The target is a VVA0879 family protein from Actinomycetes.

Target sequence: MTATTEPRTLTQAELIVEATDRFGADPLKWAFLCPSCGDIATGQDFREALAANPRKHRSGADLTASDIVGQECIGRTLGALLKGQGKYAGRGCDWAAYGLFAGPWTITLPEGRTMHAFPLAPAA

Starting nanobody, numbered sequentially rather than by an antibody scheme: QVQLVESGGGLVQAGGSLRLSCAASGSTFDDLAMGWYRQAPGKQRDFLAVISIRDYTLYADSVKGRFTISRDNAKNTAYLQMNSLKVEDTAVYYCAAEYAYDPGTTYWGQGTQVTVSS

A model of the two together, with the target as the first chain:
């Protein structure tokens, strides 16, 4: 089955329905596709990556899987951003849904604000 | 504070090529994702290309196959190689930068004019 990276705009509720229908009710099993390198990662993958590679918010609080799943490639947690490292050869890449990279999905939050996200991966 | 200076613009005939440069200062260039945008008179600024700090790239469909973004970290410079230029490519071209680890602030250059004549 071919994964899609076409632009879409969804509400948060629509995303939750689609993810639940595709992957079930456990959010840790929801999978997102990196539009740059094609890596497919779940919230559980990010929990494991963060346990081995802790990251912090600018505030100093620990980053959690829910802060970044669907928002950036798992490679950003696994070392793709580390200084002094030559070519990154690990899983994933340094791509993100936010900033200059933008999307390709746009999610409308209940308050009317929007955010960018990676597409949901196809069903396993 | 990142400062970006574009160069390499000018007048070129349709079918020709031009290489734009974006010199960055005031930061560690290796930490910057770099992008190119353009704006024709009376139009919105259009995305063209972006390159990550690990050299992954994305191109707008309108320029895919004709334009190539690259970077040279030793020279603190990003490039846009533009081939097979068309009159429709006439615009002011802008370099953009963003810290990979602190997204949310985009730094812009002042722009360089590219004019493609028939």
């Amino acid at each position: 089955m071919t994964a899609t990276t076409e632009p879409r705009t969804l509400t948060q509720a629509e995303l939750i329905v689609e993810a639940t229908d595709r992957f079930g009710a456990d959010p840790l099993k929801w999978a997102f596709l990196c539009p740059s390198c094609g890596d497919i990662a779940t919230g559980q993958d990010f929990r494991e990556a963060l346990a081995a590679n802790p990251r912090k918010h600018r505030s100093g609080a620990d980053l959690t899987a829910s802060d970044i799943v669907g928002q950036e490639c798992i490679g950003r947690t696994l070392g793709a951003l580390l200084k002094g490292q030559g070519k990154y050869a690990g899983r994933g890449c340094d791509w993100a849904a936010y900033g200059l990279f933008a999307g390709p999905w746009t999610i409308t939050l209940p308050e009317g604000r929007t955010m960018h996200a990676f597409p949901l991966a196809p069903a396993a | 504070q990142v400062q970006l200076v574009e160069s390499g613009g000018g007048l070129v005939q349709a079918g020709g090529s031009l290489r734009l440069s974006c010199a960055a200062s005031g930061s560690t260039f290796d930490d910057l994702a770099m992008g190119w945008y353009r704006q024709a008179p009376g139009k919105q600024r259009d995305f063209l290309a972006v390159i990550s700090i690990r050299d992954y790239t994305l191109y707008a469909d309108s320029v895919k196959g004709r334009f190539t973004i690259s970077r040279d970290n030793a020279k603190n410079t990003a490039y846009l190689q533009m081939n097979s230029l068309k009159v429709e490519d006439t615009a002011v071209y802008y370099c953009a930068a963003e810290y990979a680890y602190d997204p949310g602030t985009t730094y812009w250059g002042q722009g360089t004019q590219v004019t493609v004549s028939s």

Nothing here has been assayed: every structure and every effect on binding is a model's prediction.

The first round makes the replacement A97S at the base of the binder's CDR3, where Ala97 only grazes target Leu100. With A97S, the predicted affinity stays where it was, and the starting design remains the running best. Serine makes the same marginal contact, so the site seems to accept a small hydroxyl without having a use for it.

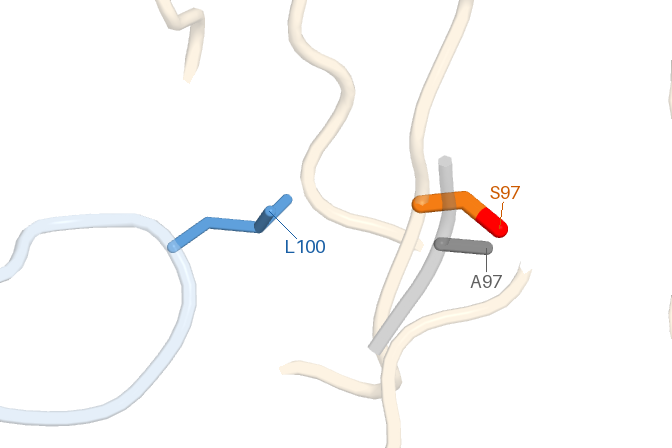
A97S, with the old side chain in gray, the new one in orange and target Leu100 in blue. The close-ups each come from a single predicted structure, whose polar contacts are dashed; the discussion ignores those that don't recur across predictions.

Next is Y56V in CDR2, where binder Tyr56 lies against target Cys93 and Trp95. In the modelled complex, this is an affinity-reducing change. The variant cannot be placed reliably, so I can only suggest that a short, branched hydrocarbon gives up the ring's contacts and offers nothing in exchange.

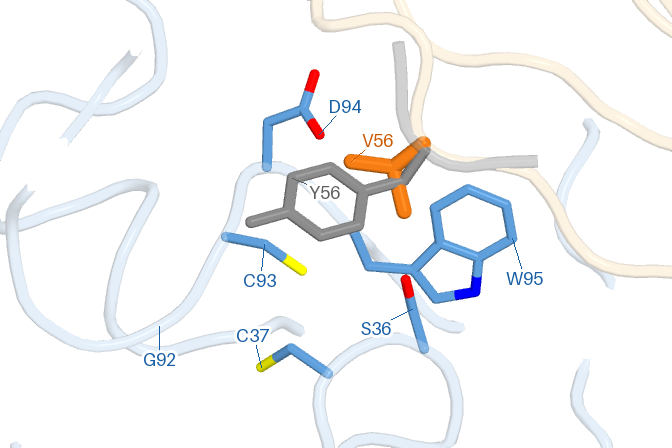
Y56V, shown with target Ser36, Cys37 and the stretch from Gly92 to Trp95.

Round three tries E98F in CDR3. Binder Glu98 rests on target Gly99 and Leu100 and hydrogen-bonds to the Leu100 backbone. Where E98F is made, the computed affinity slips. The ring covers the same residues and reaches target Phe101, while binder Tyr56 picks up target Cys37, but the hydrogen bond is gone. The extra packing probably does not repay the loss of a polar partner for the target's main chain.

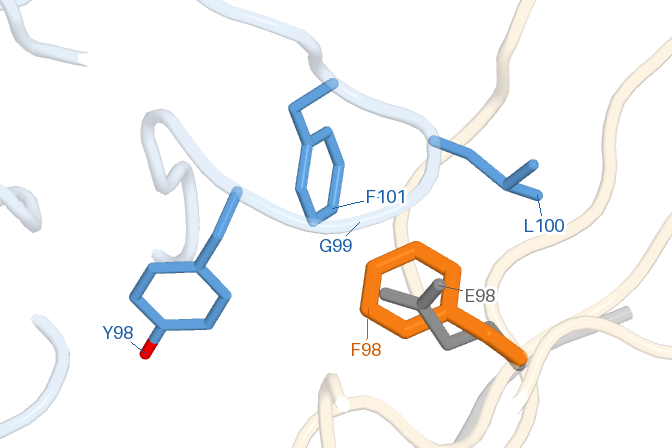
E98F beside target Tyr98, Gly99, Leu100 and Phe101.

Farther along CDR3, T106W replaces a threonine that just brushes target Leu100. The predicted verdict is an impaired binder. No dependable arrangement of the complex emerges, and although an indole may be too bulky here, there are no contacts to confirm it.

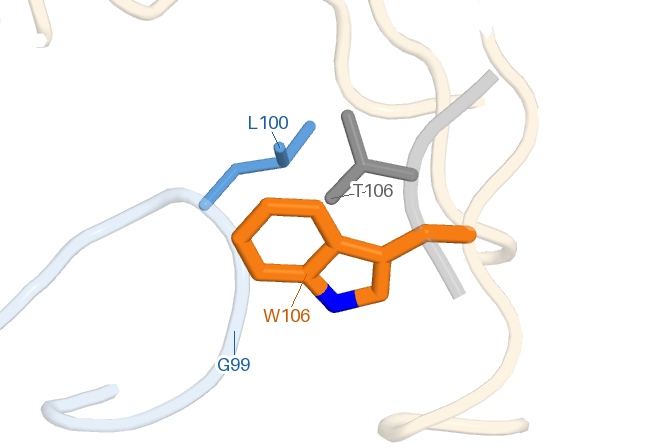
T106W near target Gly99 and Leu100.

The fifth round makes S52H in CDR2. Binder Ser52 hydrogen-bonds to target Asp94 and tucks against target Trp95 and Phe101. The variant's affinity appears, in the prediction, lower than that of the running best. Histidine keeps the bond and the Trp95 contact but leaves Phe101. Binder Arg54 loses its hold on target Asp94, and binder Tyr56 comes off Trp95. Binder Tyr37 and Phe47 gain contacts, while binder Asp61 approaches the like charge of target Glu6. I read this as a larger side chain nudging the whole interface out of position.

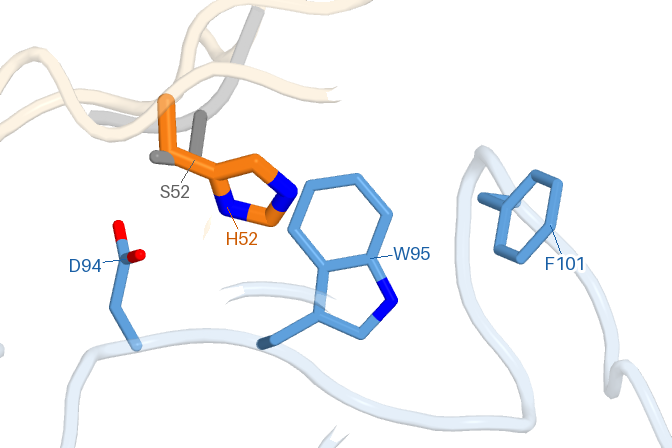
S52H among target Asp94, Trp95 and Phe101.

Nearby, V50W replaces a valine seated against the hydrophobic cluster of target Trp95, Leu100 and Phe101. With V50W in place, binding is predicted to be weaker than for the running best. Tryptophan touches the same cluster, and binder Tyr37, Phe47 and Tyr56 find new contacts. However, binder Ala33 loses target Phe101, and binder Ser52 loses both Trp95 and Phe101. The big ring likely props apart surfaces that small residues had let close.

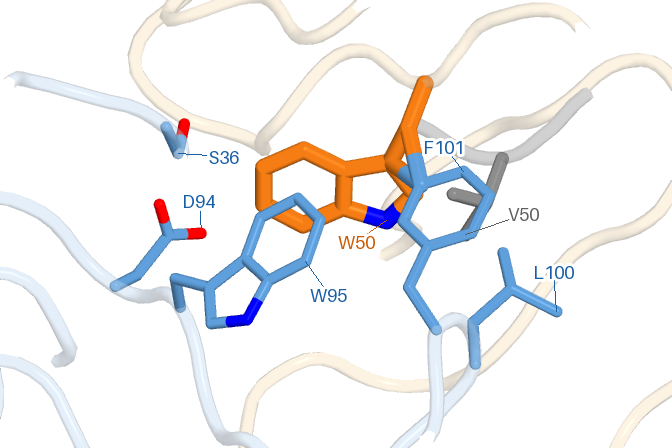
V50W with target Trp95, Leu100, Phe101 and their neighbours.

Round seven pairs G35D with R54Y. Binder Gly35, in CDR1, scarcely reaches target Leu100. Binder Arg54, in CDR2, hydrogen-bonds to the backbone of target Ala80, Leu82, Gln85 and Gly86, lies against Ala80, Tyr88 and Asp94, and bonds to Asp94 through its own main chain. With both replacements, the predicted affinity falls sharply, and the binder has no trustworthy placement. A carboxylate next to a leucine could be costly, as could a rigid ring against the target loop, but this round cannot separate them.

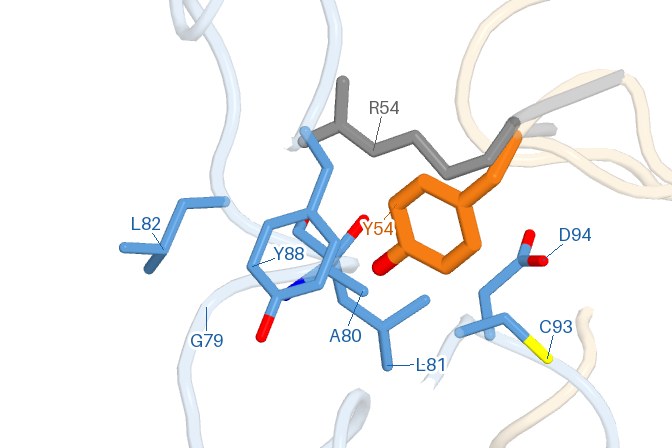
R54Y, superimposed on the earlier design's pose, with target residues including Ala80, Leu82, Tyr88 and Asp94.

A97P returns to binder Ala97 and its glancing contact with target Leu100. For the complex, it is computed to be a strongly affinity-reducing change. The model settles on no clear binding geometry. Since proline removes a backbone NH and restricts the chain, I suspect it distorts the strand from which CDR3 emerges.

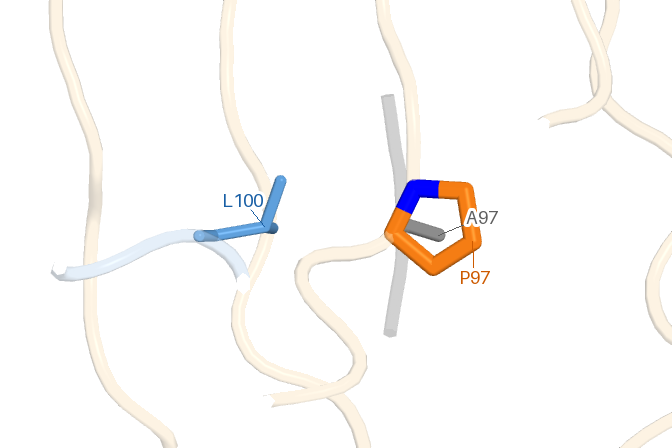
A97P, superimposed on the earlier design's pose, beside target Leu100.

The ninth round combines L58F and A97R. Binder Leu58, in CDR2, leans on target Trp95, and Ala97 sits at the fringe of target Leu100. Where both are made, the expected affinity drops steeply. There is no reliable structure to inspect. Arginine may not fit in the space of an alanine, and phenylalanine may meet Trp95 awkwardly, but neither can be blamed alone.

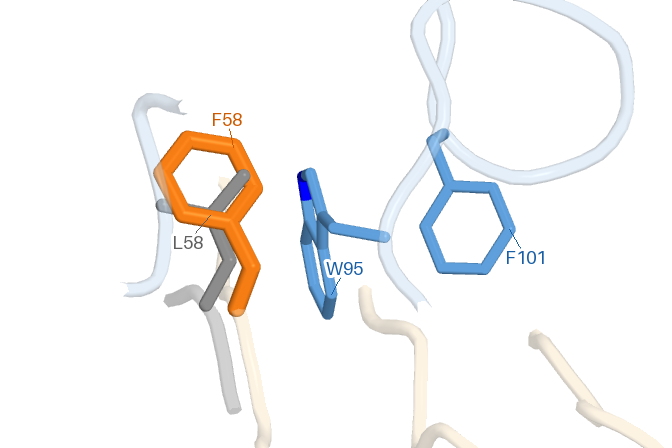
L58F with target Trp95 and Phe101.

R54G removes the binder side chain that reaches along the target backbone between Ala80 and Gly86. The model's verdict is an equivalent binder, and the running best keeps its arginine. Glycine retains only the main-chain hydrogen bond to target Asp94, and binder Val50 also loses touch with target Leu100. The arginine's contacts apparently bring little net benefit, perhaps because ordering and desolvating a long charged side chain costs about what they return. Simple loss of that side chain is therefore unlikely to explain round seven.

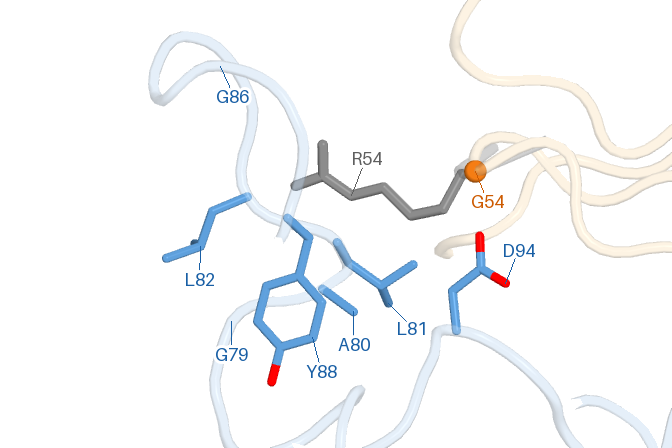
R54G facing target Gly79 to Leu82, Gly86, Tyr88 and Asp94.

Round eleven makes E98Y, at the binder glutamate that covers target Gly99 and Leu100 and bonds to the latter's backbone. Compared with the running best, the variant's predicted affinity looks far lower. It cannot be docked with any certainty. Both aromatics tried here fare poorly, which suggests a need for a slimmer polar group, though the contacts do not explain why tyrosine costs more than phenylalanine.

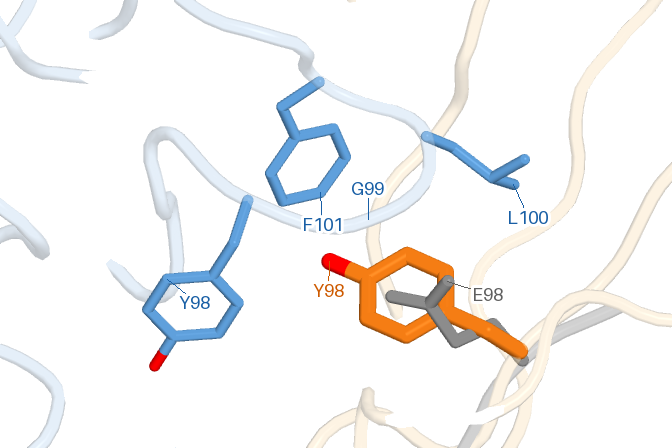
The binder's E98Y against the target stretch from Tyr98 to Phe101.

The twelfth round pairs L58M with E98Q, changing the binder leucine on target Trp95 and the glutamate on target Gly99 and Leu100. With these in place, modelled binding is stronger, and the double variant becomes the running best. Binder Met58 keeps Trp95 and extends to target Pro35, while binder Gln98 preserves the glutamate's packing and backbone hydrogen bond. Flexible methionine may fill the surface better, and a neutral amide should be cheaper to bury than a carboxylate. Either or both could account for the gain.

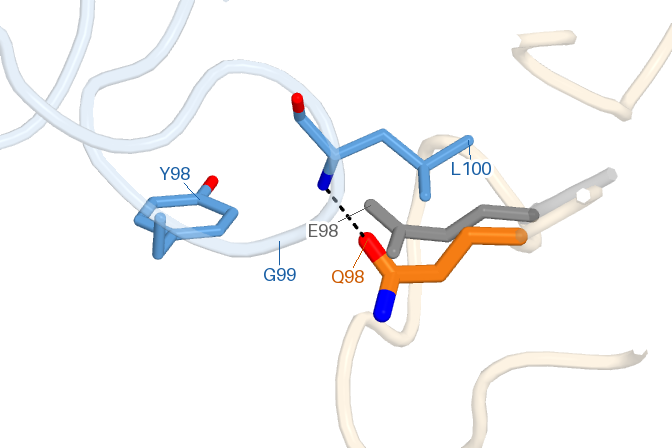
E98Q alongside target Tyr98, Gly99 and Leu100.

On that background comes V50T, at a binder valine now touching target Trp95 and Phe101. With V50T, the computed affinity falls. Threonine keeps those contacts, adds target Leu100 and hydrogen-bonds to its backbone, while binder Arg54 stops packing against target Ala80. The contacts alone do not explain the loss, but stripping water from a hydroxyl in this greasy spot may cost more than the bond recovers.

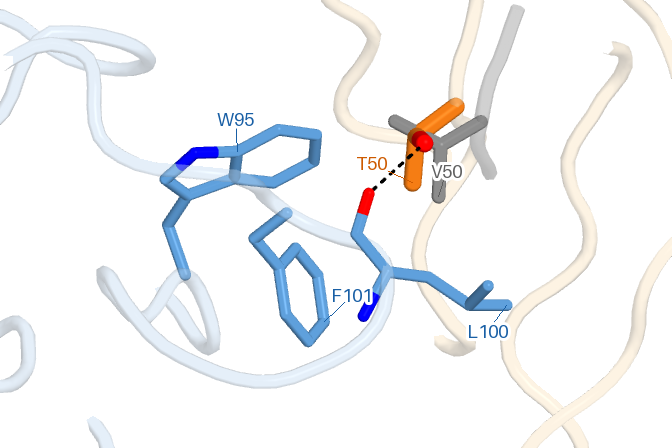
V50T amid target Trp95, Leu100 and Phe101.

A97V puts a branched side chain on the binder alanine that skims target Leu100. In the predicted complex, this is an affinity-reducing replacement. Valine has just as little contact with the target, so the cause may lie within the nanobody. With serine tolerated, and valine, proline and the arginine-containing pair all disfavored, the position seems to need a small residue.

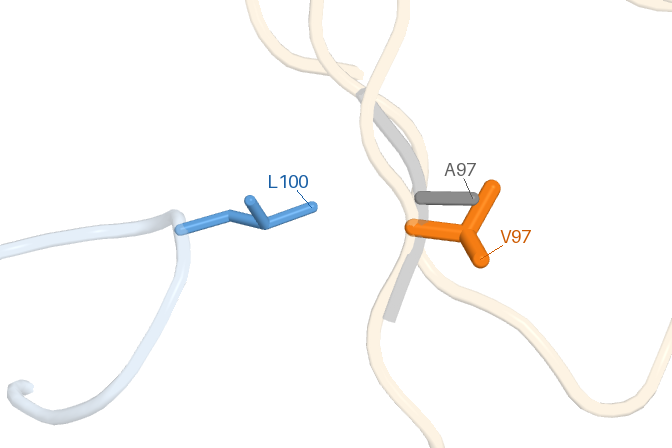
A97V next to target Leu100.

Round fifteen tries Y56N, at the binder tyrosine lying on target Cys93 and Trp95. Where Y56N is made, the predicted affinity climbs, and the replacement joins L58M and E98Q in the running best. Binder Asn56 gives up Cys93, stays on Trp95 and gains a hydrogen bond to target Asp94, while binder Arg54 loses target Tyr88. The amide can donate a bond to the carboxylate, which valine cannot, and that plausibly explains why two small replacements behave so differently.

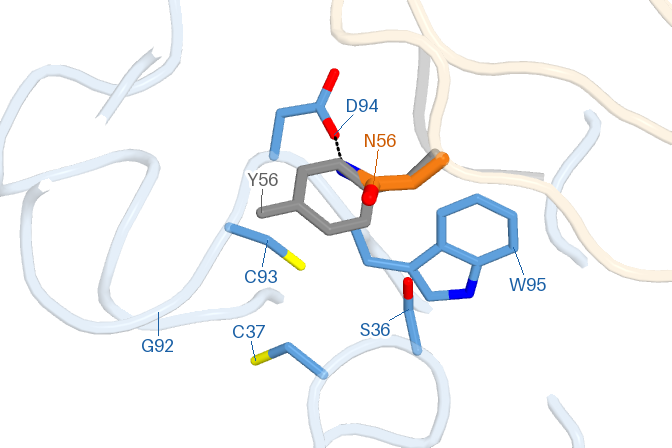
Y56N with target Cys93, Asp94, Trp95 and nearby residues.

In CDR3, A100D replaces an alanine whose main chain hydrogen-bonds to target Arg76. The computed verdict is an improved binder, and this replacement is also carried forward. Binder Asp100 forms a salt bridge with Arg76 in place of the backbone bond. The likely gain comes from putting a negative charge where the loop already meets a positive one.

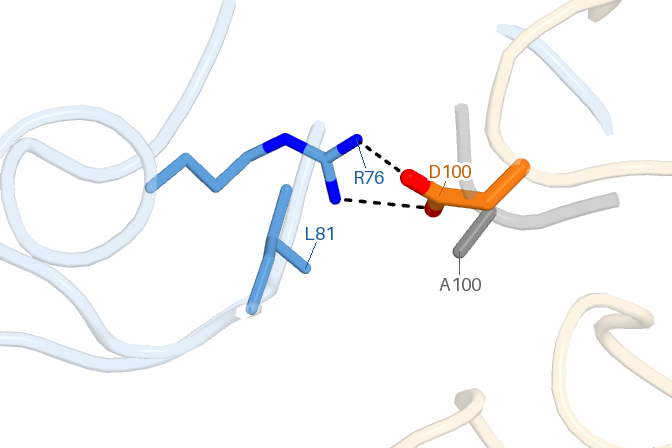
A100D with target Arg76 and Leu81.

Round seventeen makes T105N, at a CDR3 threonine with no persistent contact with the target. The variant's predicted affinity seems about the same as that of the running best, so threonine stays. Asparagine finds no lasting partner either, as one might expect of a polar swap away from the interface.

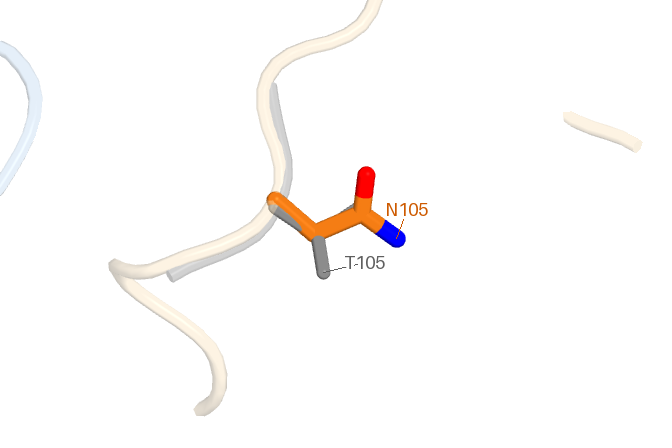
T105N, with no target residue near enough to be drawn.

The best design overall carries Y56N, L58M, E98Q and A100D. It is predicted to bind far better than the starting nanobody, and its interface is modelled with confidence.

Final sequence: QVQLVESGGGLVQAGGSLRLSCAASGSTFDDLAMGWYRQAPGKQRDFLAVISIRDNTMYADSVKGRFTISRDNAKNTAYLQMNSLKVEDTAVYYCAAQYDYDPGTTYWGQGTQVTVSS

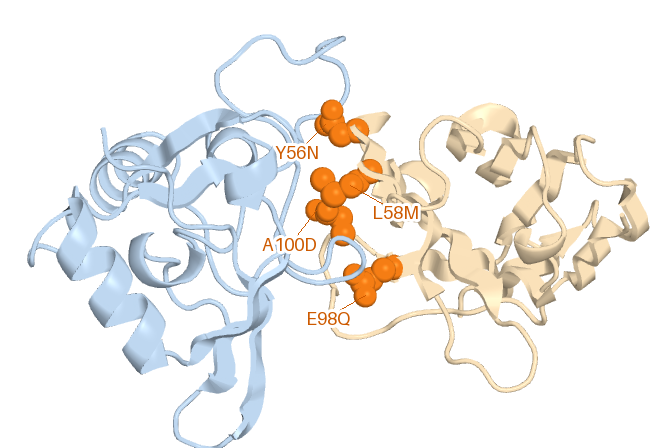
The whole final complex, with the target in pale blue, the binder in pale orange and the side chains that differ from the start as orange spheres.

The predictions favor a binder that fits closely around target Trp95, Leu100 and Phe101 with modest side chains: alanine at binder position 33, nonpolar valine at 50 and serine at 52. Around that patch they favor well-placed polar groups. Binder Ser52, Asn56 and the main chain at 54 all hydrogen-bond to target Asp94, while binder Asp100 and the untested Asp31 pair with target Arg76 and Lys83, respectively. Binder Met58, spanning target Pro35 and Trp95, and binder Gln98, bonding to the target Leu100 backbone, are favored as a pair.

The binder's side chain at 54 looks dispensable despite its reach, and position 105 accepts a mild polar swap. The predictions argue against bulky rings at binder positions 50, 52, 98 and 106, threonine at 50, valine at 56, and proline or anything much larger than alanine at 97. On this surface, they reward suitable size and polarity more consistently than additional contact.